The nanobody covered a patch of helices, strands and loops on a HAD hydrolase (family IA, variant 3) from Pseudoramibacter alactolyticus, where nonpolar side chains lay among polar and charged ones. All effects on binding are estimates from modeled structures, untested by experiment.

Target sequence: MCTKRRFGRIFSPYYEALGHLPLKPGAAEILSFLKQRNVKIALATSTRAALAQRELADAGIDGYFDIVVGGDMIARSKPAPDIFLSAAKAVQLPPSGCYIIEDSYNGIRAAASANARPIMVPDQVAPDGEMENLAEQILPNLFETRAYLEKQI

Starting nanobody: QVQLVETGGGLVQAGGSLRLSCAASGRTTRFPTMAWFRQAPGTEREFVALIGYDGDTKYADSVKGRFVISRDNDKNMAYLQMNSLKSEDTAIYYCGATKIPIGPSLLYAENYAYWGQGTQVTVSS

Co-folded model of the target and the binder:
Amino acid sequence: MCTKRRFGRIFSPYYEALGHLPLKPGAAEILSFLKQRNVKIALATSTRAALAQRELADAGIDGYFDIVVGGDMIARSKPAPDIFLSAAKAVQLPPSGCYIIEDSYNGIRAAASANARPIMVPDQVAPDGEMENLAEQILPNLFETRAYLEKQI
Amino acid sequence: QVQLVETGGGLVQAGGSLRLSCAASGRTTRFPTMAWFRQAPGTEREFVALIGYDGDTKYADSVKGRFVISRDNDKNMAYLQMNSLKSEDTAIYYCGATKIPIGPSLLYAENYAYWGQGTQVTVSS
């Protein structure tokens, strides 16, 4: 029996909730949706994996994440693809089967370099022509990102 | 709330066997890596064995060939079969769990975010 799975990622800057900071709008909804569909969810963060895992647990959202990969586990940081290749390997999926949700230029560059499926959700910096070429989608928020993924999965 | 509960400790004579169990419950129970560590009085927690979700294992040199770690993913359980026990195996045994994938860093207790209360194993000579 085979079931198709899609790999969704929500990255550290949106989930730096230390119990006293709010989550980004739509974060809980997209994580819940992905979990309900049995999509594997990894956190890929530039910080140490042990710290990131503790922060997720302190925020009470660790249950959504199957895998935590930190910057201490890779040789090269973004825009190199290393962290996303490590996360895809850890969930035993090819990068081409993984969506990567990012708000940064270097994050989208890393995702494209990994041959993954980048979705840009801009926060502080408007997308440019490079981002339009590299991202599979540029979506305004996590609610629209969830709506898009509902159609793909 | 995440809870790991160890059972199966006790007193056993040298050369004997024990089987430890660790039950995971709470908001998250599907861990990529689970492990056993142990701590004797006056020492730091020492790595014993770890197991990945797909069954990959690693053992401390001191227990290789004598201890067998296993897990039942459907029951959210990890087990440690301890054979040919020696007096130096006397310790409190702790179950640990982490979201970090199997790798060299997992020999170190700092990478496990979830811990049980421990179960005492005493090996008499």

Numbering runs sequentially along each chain, without an antibody scheme. Every mutation was made in the nanobody, and each design was compared with the parent sequence, the best one up to that point.

## Design 1: position 100

Phenylalanine went in place of Ile100, a CDR3 residue that packed against the target's Ala49 and Met73. This binder was predicted to underperform the parent sequence badly. No reliable complex emerged, perhaps because the rigid ring did not fit.

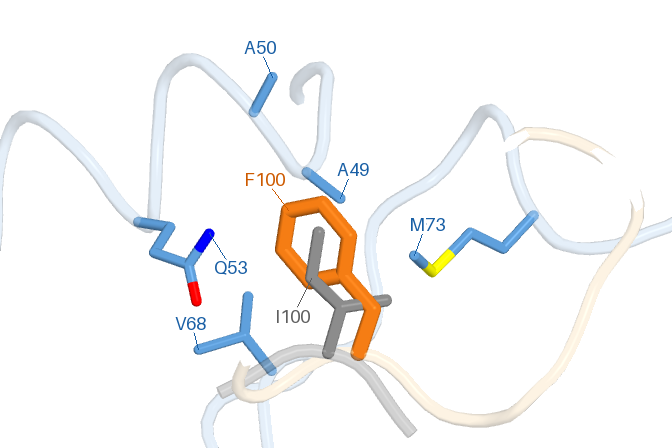
Phenylalanine (orange) in place of Ile100 (gray), with target residues including Ala49 and Met73 (blue). Throughout, dashed lines are the polar contacts of just the one model drawn; some don't hold up in repeat predictions, and the text doesn't count them.

## Design 2: position 100

Valine in place of Ile100 put a smaller side chain at the same spot. This variant was predicted to bind less strongly. Valine still touched target Ala49 and Met73, but the binder's Thr98 and Asn111 lost hydrogen bonds to target Gln53, while its Tyr114 gained one and Asn111 met target Ala50. Losing one carbon may have shifted the loop.

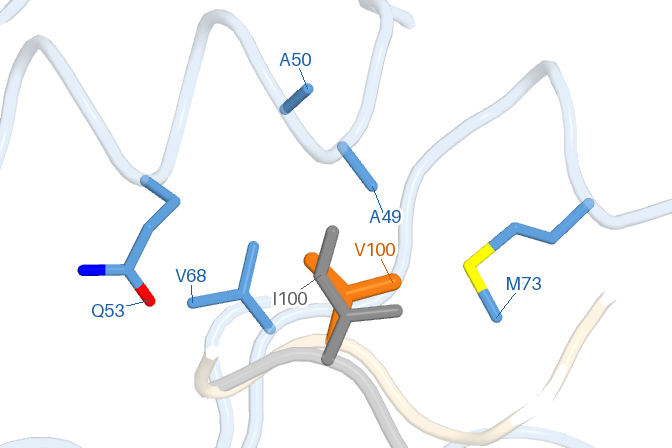
Valine in place of Ile100, with target Ala49, Gln53 and Met73.

## Design 3: position 98

Leucine went in place of Thr98, which hydrogen-bonded from CDR3 to the target's Gln53. Computationally, this binder compared very unfavorably with the parent sequence. Its placement was uncertain, plausibly because leucine added bulk and had no hydroxyl to offer the glutamine.

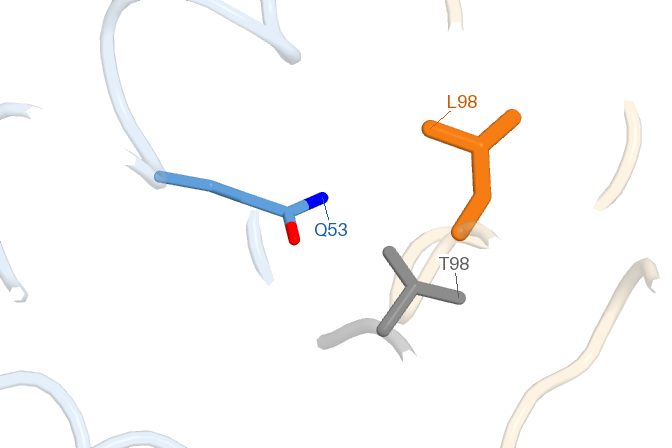
Leucine in place of Thr98, with target Gln53.

## Design 4: position 114

Glycine in place of Tyr114 removed a CDR3 side chain that hydrogen-bonded to the target's Asp62. Under this mutation, predicted binding was far worse. The nanobody found no dependable position, presumably for want of the ring and its hydroxyl.

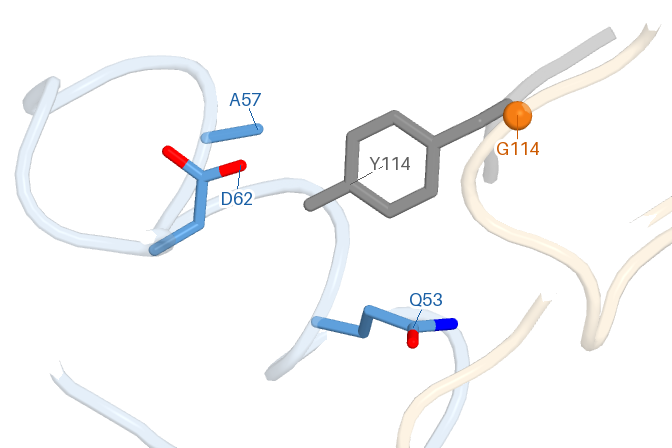
Glycine in place of Tyr114, with target Gln53, Ala57 and Asp62.

## Design 5: position 114

Valine in place of Tyr114 set a short, branched side chain opposite target Asp62. This binder was expected to fall far short of the parent sequence. The complex was again uncertain, suggesting that a small hydrophobic group could not replace tyrosine.

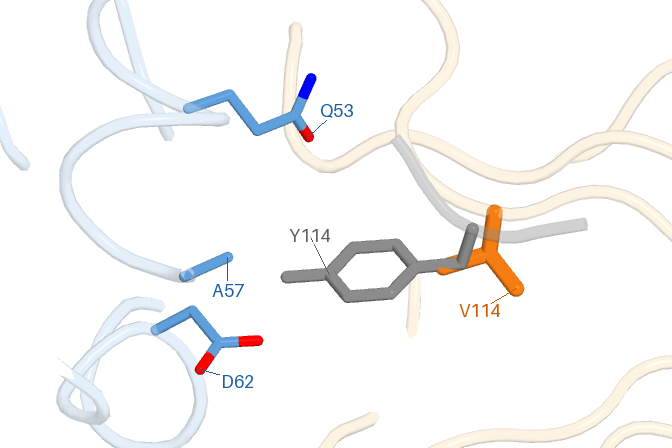
Valine in place of Tyr114, with target Gln53, Ala57 and Asp62.

## Design 6: positions 101 and 113

Leucine went in place of Pro101, and proline in place of Ala113. In CDR3, Pro101 had rested on the target's Ile67, Val69, Met73 and Ala90, and Ala113 on its Gln53. This variant was predicted to bind much less strongly. No trustworthy arrangement appeared. Proline restricts the backbone, so either mutation could have reshaped the loop.

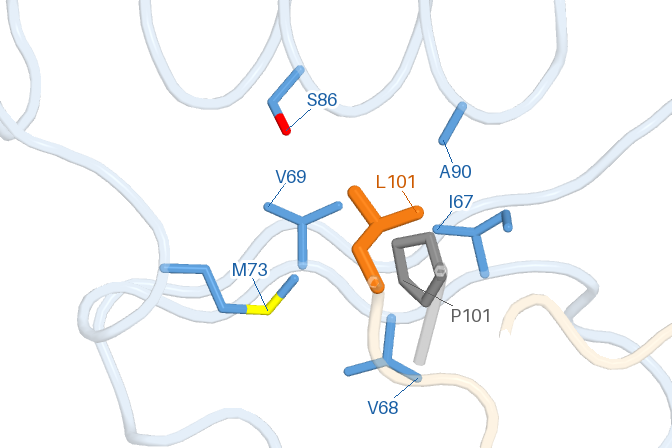
Leucine in place of Pro101, with target Ile67, Val69, Met73 and Ala90.

## Design 7: positions 99 and 100

Arginine in place of Lys99 came with leucine in place of Ile100, the neighbor of target Ala49 and Met73. In CDR3, Lys99 had packed on target Gln53 and Val68, hydrogen-bonded to both through its backbone, and bonded to the backbones of target Asp62 and Phe65. Computationally, this binder compared unfavorably with the parent sequence.

Arginine kept the hydrogen bonds but lost the packing, while leucine added a contact with target Gln53. The binder also lost Arg27's salt bridge to target Asp62 and Asn111's bond to target Gln53. The fit may have loosened, though neither mutation could be blamed alone.

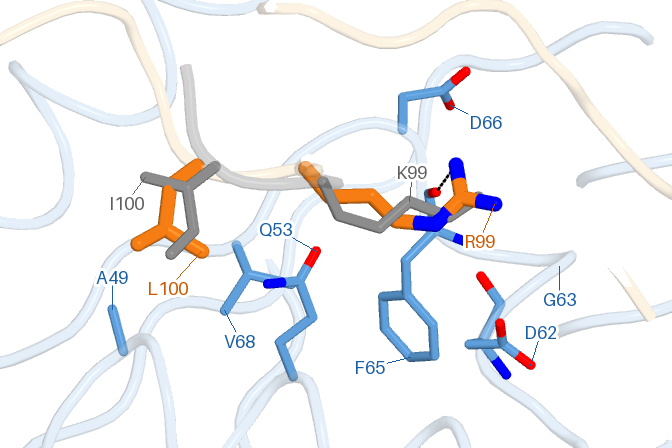
Arginine in place of Lys99 and leucine in place of Ile100, with target Ala49, Gln53, Asp62, Phe65 and Val68.

## Design 8: position 114

Phenylalanine in place of Tyr114 removed only the hydroxyl that bonded to target Asp62. Predicted binding was worse under this mutation. The ring packed against the aspartate without a hydrogen bond. Since the loss was milder than with glycine or valine, ring and hydroxyl probably both contributed.

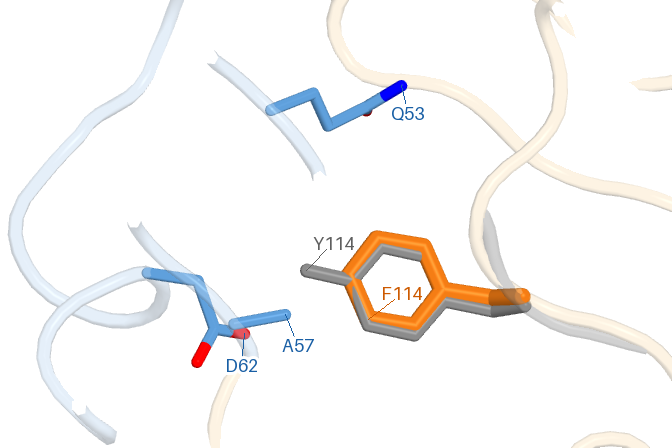
Phenylalanine in place of Tyr114, with target Gln53, Ala57 and Asp62.

## Design 9: position 54

Glutamate went in place of Asp54, which hydrogen-bonded from CDR2 to the target's Gln92. This binder roughly matched the parent sequence in the models and was not kept. The longer side chain only grazed the glutamine, so that bond seemed dispensable.

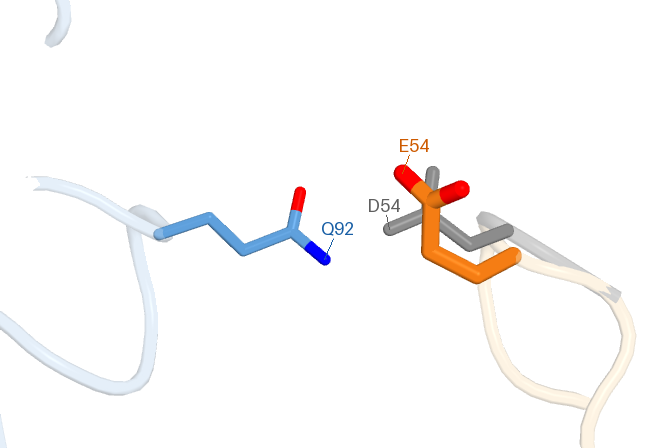
Glutamate in place of Asp54, with target Gln92.

## Design 10: position 114

Asparagine in place of Tyr114 offered target Asp62 a different hydrogen-bond donor. This variant was expected to bind far less strongly. It had no well-defined position on the target, suggesting that polarity was insufficient without tyrosine's reach and ring.

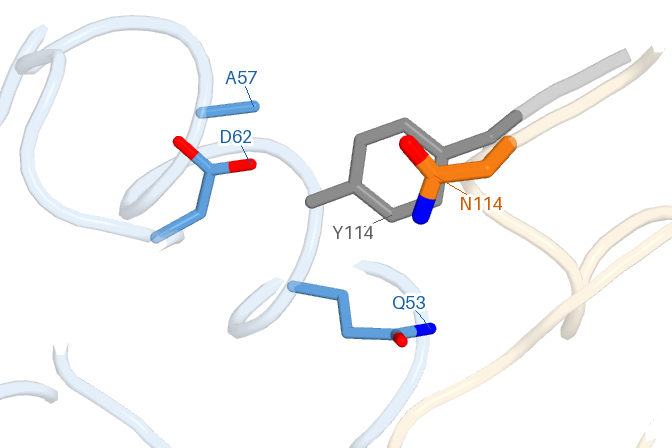
Asparagine in place of Tyr114, with target Gln53, Ala57 and Asp62.

## Design 11: position 30

Serine went in place of Arg30, a CDR1 residue with no consistent target contact. Computationally, this binder compared favorably with the parent sequence and replaced it. Serine made no consistent contact either, so the contacts left the gain unexplained.

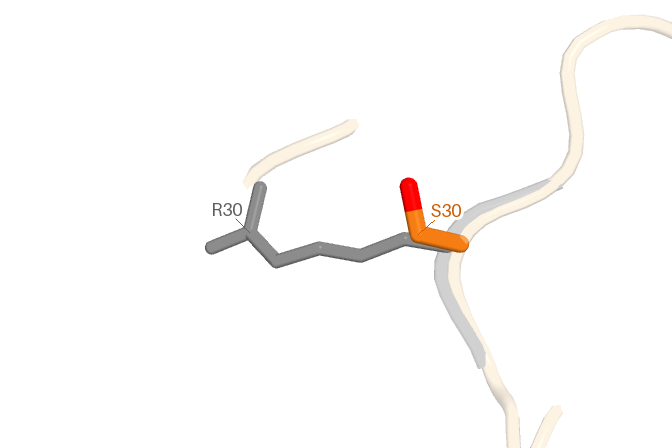
Serine in place of Arg30, with no target residue near enough to show.

## Design 12: positions 112 and 113

Tryptophan went in place of Tyr112, and leucine in place of Ala113. Of these CDR3 residues, the tyrosine had no stable target contact, and the alanine lay against target Gln53. Under the pair, predicted binding was better, and both were carried forward.

Leucine packed on target Gln53 and Arg54, while tryptophan just brushed Arg54. The binder's Ile100 and Asn111 gained packing on target Ala50, although Lys99 lost its packing on target Gln53 and Val68, and Asn111 its bond to Gln53. Fuller coverage of the helix may have helped, but neither mutation was tested alone.

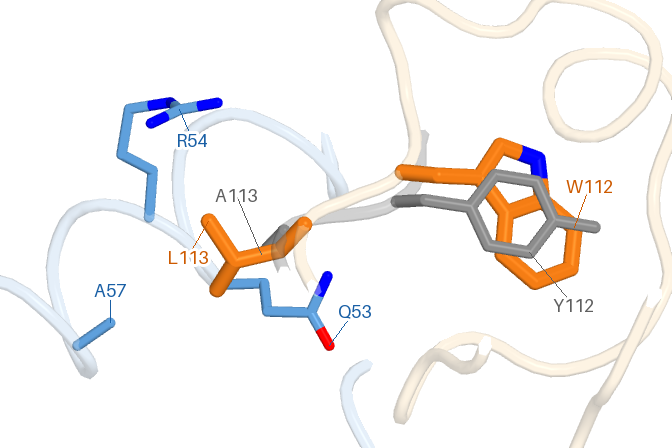
Tryptophan in place of Tyr112 and leucine in place of Ala113, with target Gln53, Arg54 and Ala57.

## Design 13: position 98

Isoleucine in place of Thr98 kept the branching but removed the hydroxyl available to target Gln53. This binder was predicted to underperform the parent sequence by a wide margin. Isoleucine scarcely reached the glutamine. Together with the leucine result, this suggested a need for a small, polar side chain.

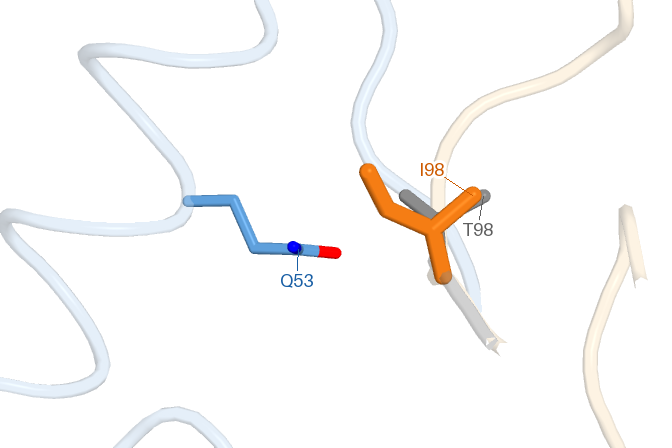
Isoleucine in place of Thr98, with target Gln53.

## Design 14: position 105

Threonine went in place of Ser105, a CDR3 residue that lightly touched the target's Asp72. This variant was predicted to bind about as strongly as the parent sequence, which was retained. The contact stayed marginal, apparently leaving the extra methyl little to do.

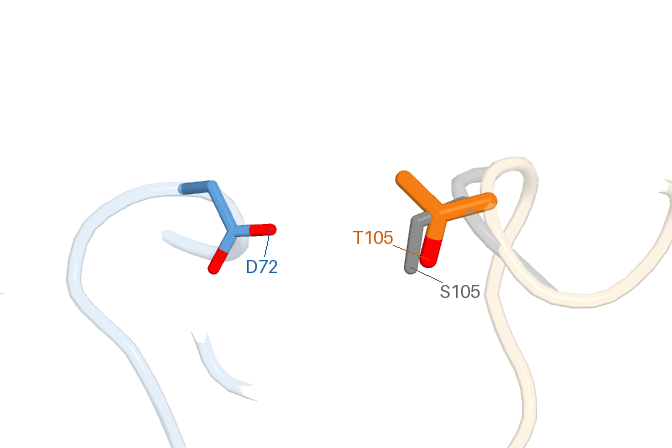
Threonine in place of Ser105, with target Asp72.

## Design 15: position 27

Threonine went in place of Arg27, which formed a salt bridge from CDR1 to the target's Asp62. Computationally, this binder bound comparably to the parent sequence and was not adopted. Threonine made no lasting contact, while the binder's Ile100 gained packing on target Gln53. The salt bridge may have been worth little, as is common where water competes for charges.

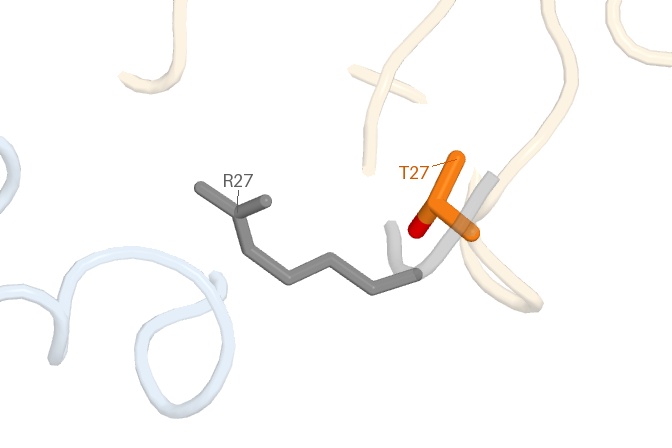
Threonine in place of Arg27, with the old binder overlaid on the new pose and no target residue near enough to show.

## Design 16: position 103

Phenylalanine went in place of Gly103, a CDR3 residue without a regular target contact. Under this mutation, predicted binding was better, and the design became the parent sequence. The ring packed on target Asp72 and Met73, and the binder's Lys99 regained its packing on target Gln53 and Val68. Aromatic rings pair well with methionine, so covering that surface likely helped.

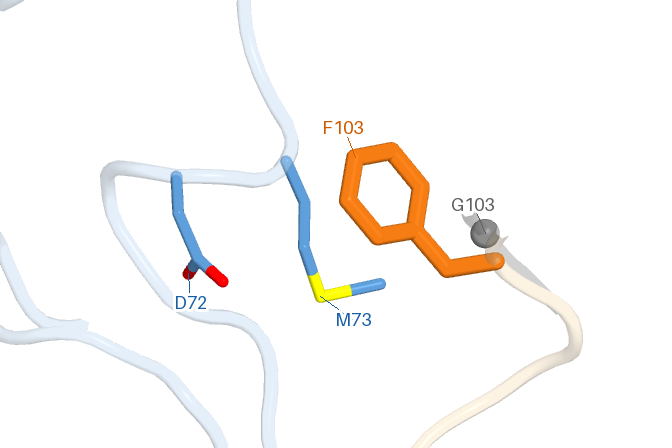
Phenylalanine in place of Gly103, with target Asp72 and Met73.

## Design 17: positions 102 and 104

Tryptophan went in place of Ile102, and glutamate in place of Pro104, two CDR3 residues with no persistent target contact. This binder was expected to roughly match the parent sequence, which stayed unchanged. Neither new side chain engaged the target, which probably explained the tolerance.

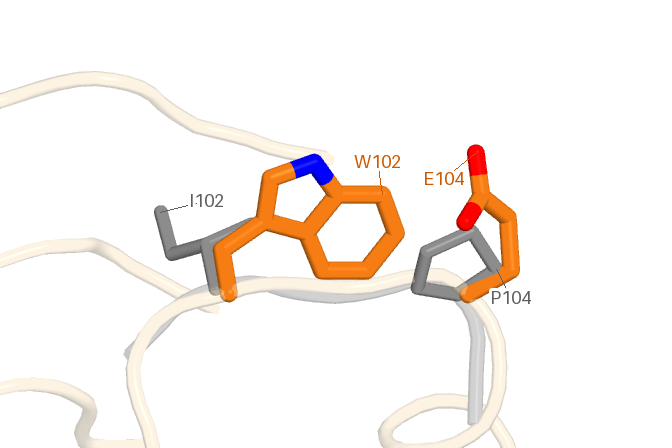
Tryptophan in place of Ile102 and glutamate in place of Pro104, with no target residue near enough to show.

## The resulting nanobody

Design 16 was the best overall, carrying Ser30, Phe103, Trp112 and Leu113. Its interface was modeled with confidence, and it was predicted to bind far better than the starting nanobody.

Final sequence: QVQLVETGGGLVQAGGSLRLSCAASGRTTSFPTMAWFRQAPGTEREFVALIGYDGDTKYADSVKGRFVISRDNDKNMAYLQMNSLKSEDTAIYYCGATKIPIFPSLLYAENWLYWGQGTQVTVSS

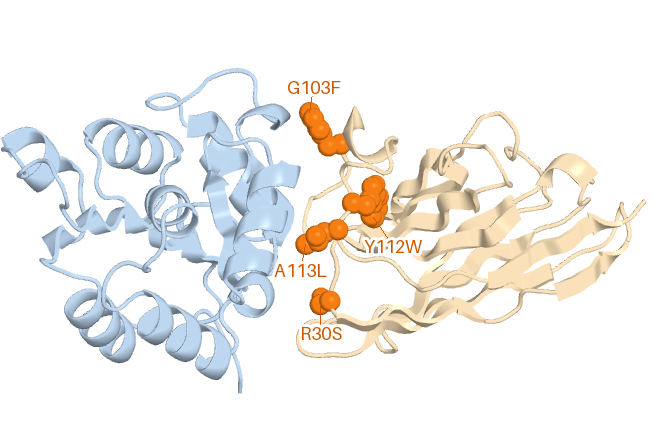
The final complex, with the target pale blue, the binder pale orange and the mutated side chains as orange spheres.

## What this target wants

The predictions favored an interface carried by CDR3. Its polar anchors were the binder's small, hydroxyl-bearing Thr98 at target Gln53, its long, aromatic Tyr114 at target Asp62, and Lys99 along the backbone of target Phe65 and Val68. Around target Met73, the models favored nonpolar packing from the binder's Ile100, Pro101 and Phe103, although Lys99 and Pro101 were never varied alone. They also favored Trp112 and Leu113 as a pair near target Arg54, and serine at binder position 30.

The predictions argued against larger nonpolar residues at binder position 98, phenylalanine or valine at 100, and every tested replacement for Tyr114. They also disfavored pairing Arg99 with Leu100, or Leu101 with Pro113. The mutations tried at 27, 54, 102, 104 and 105 made little computed difference.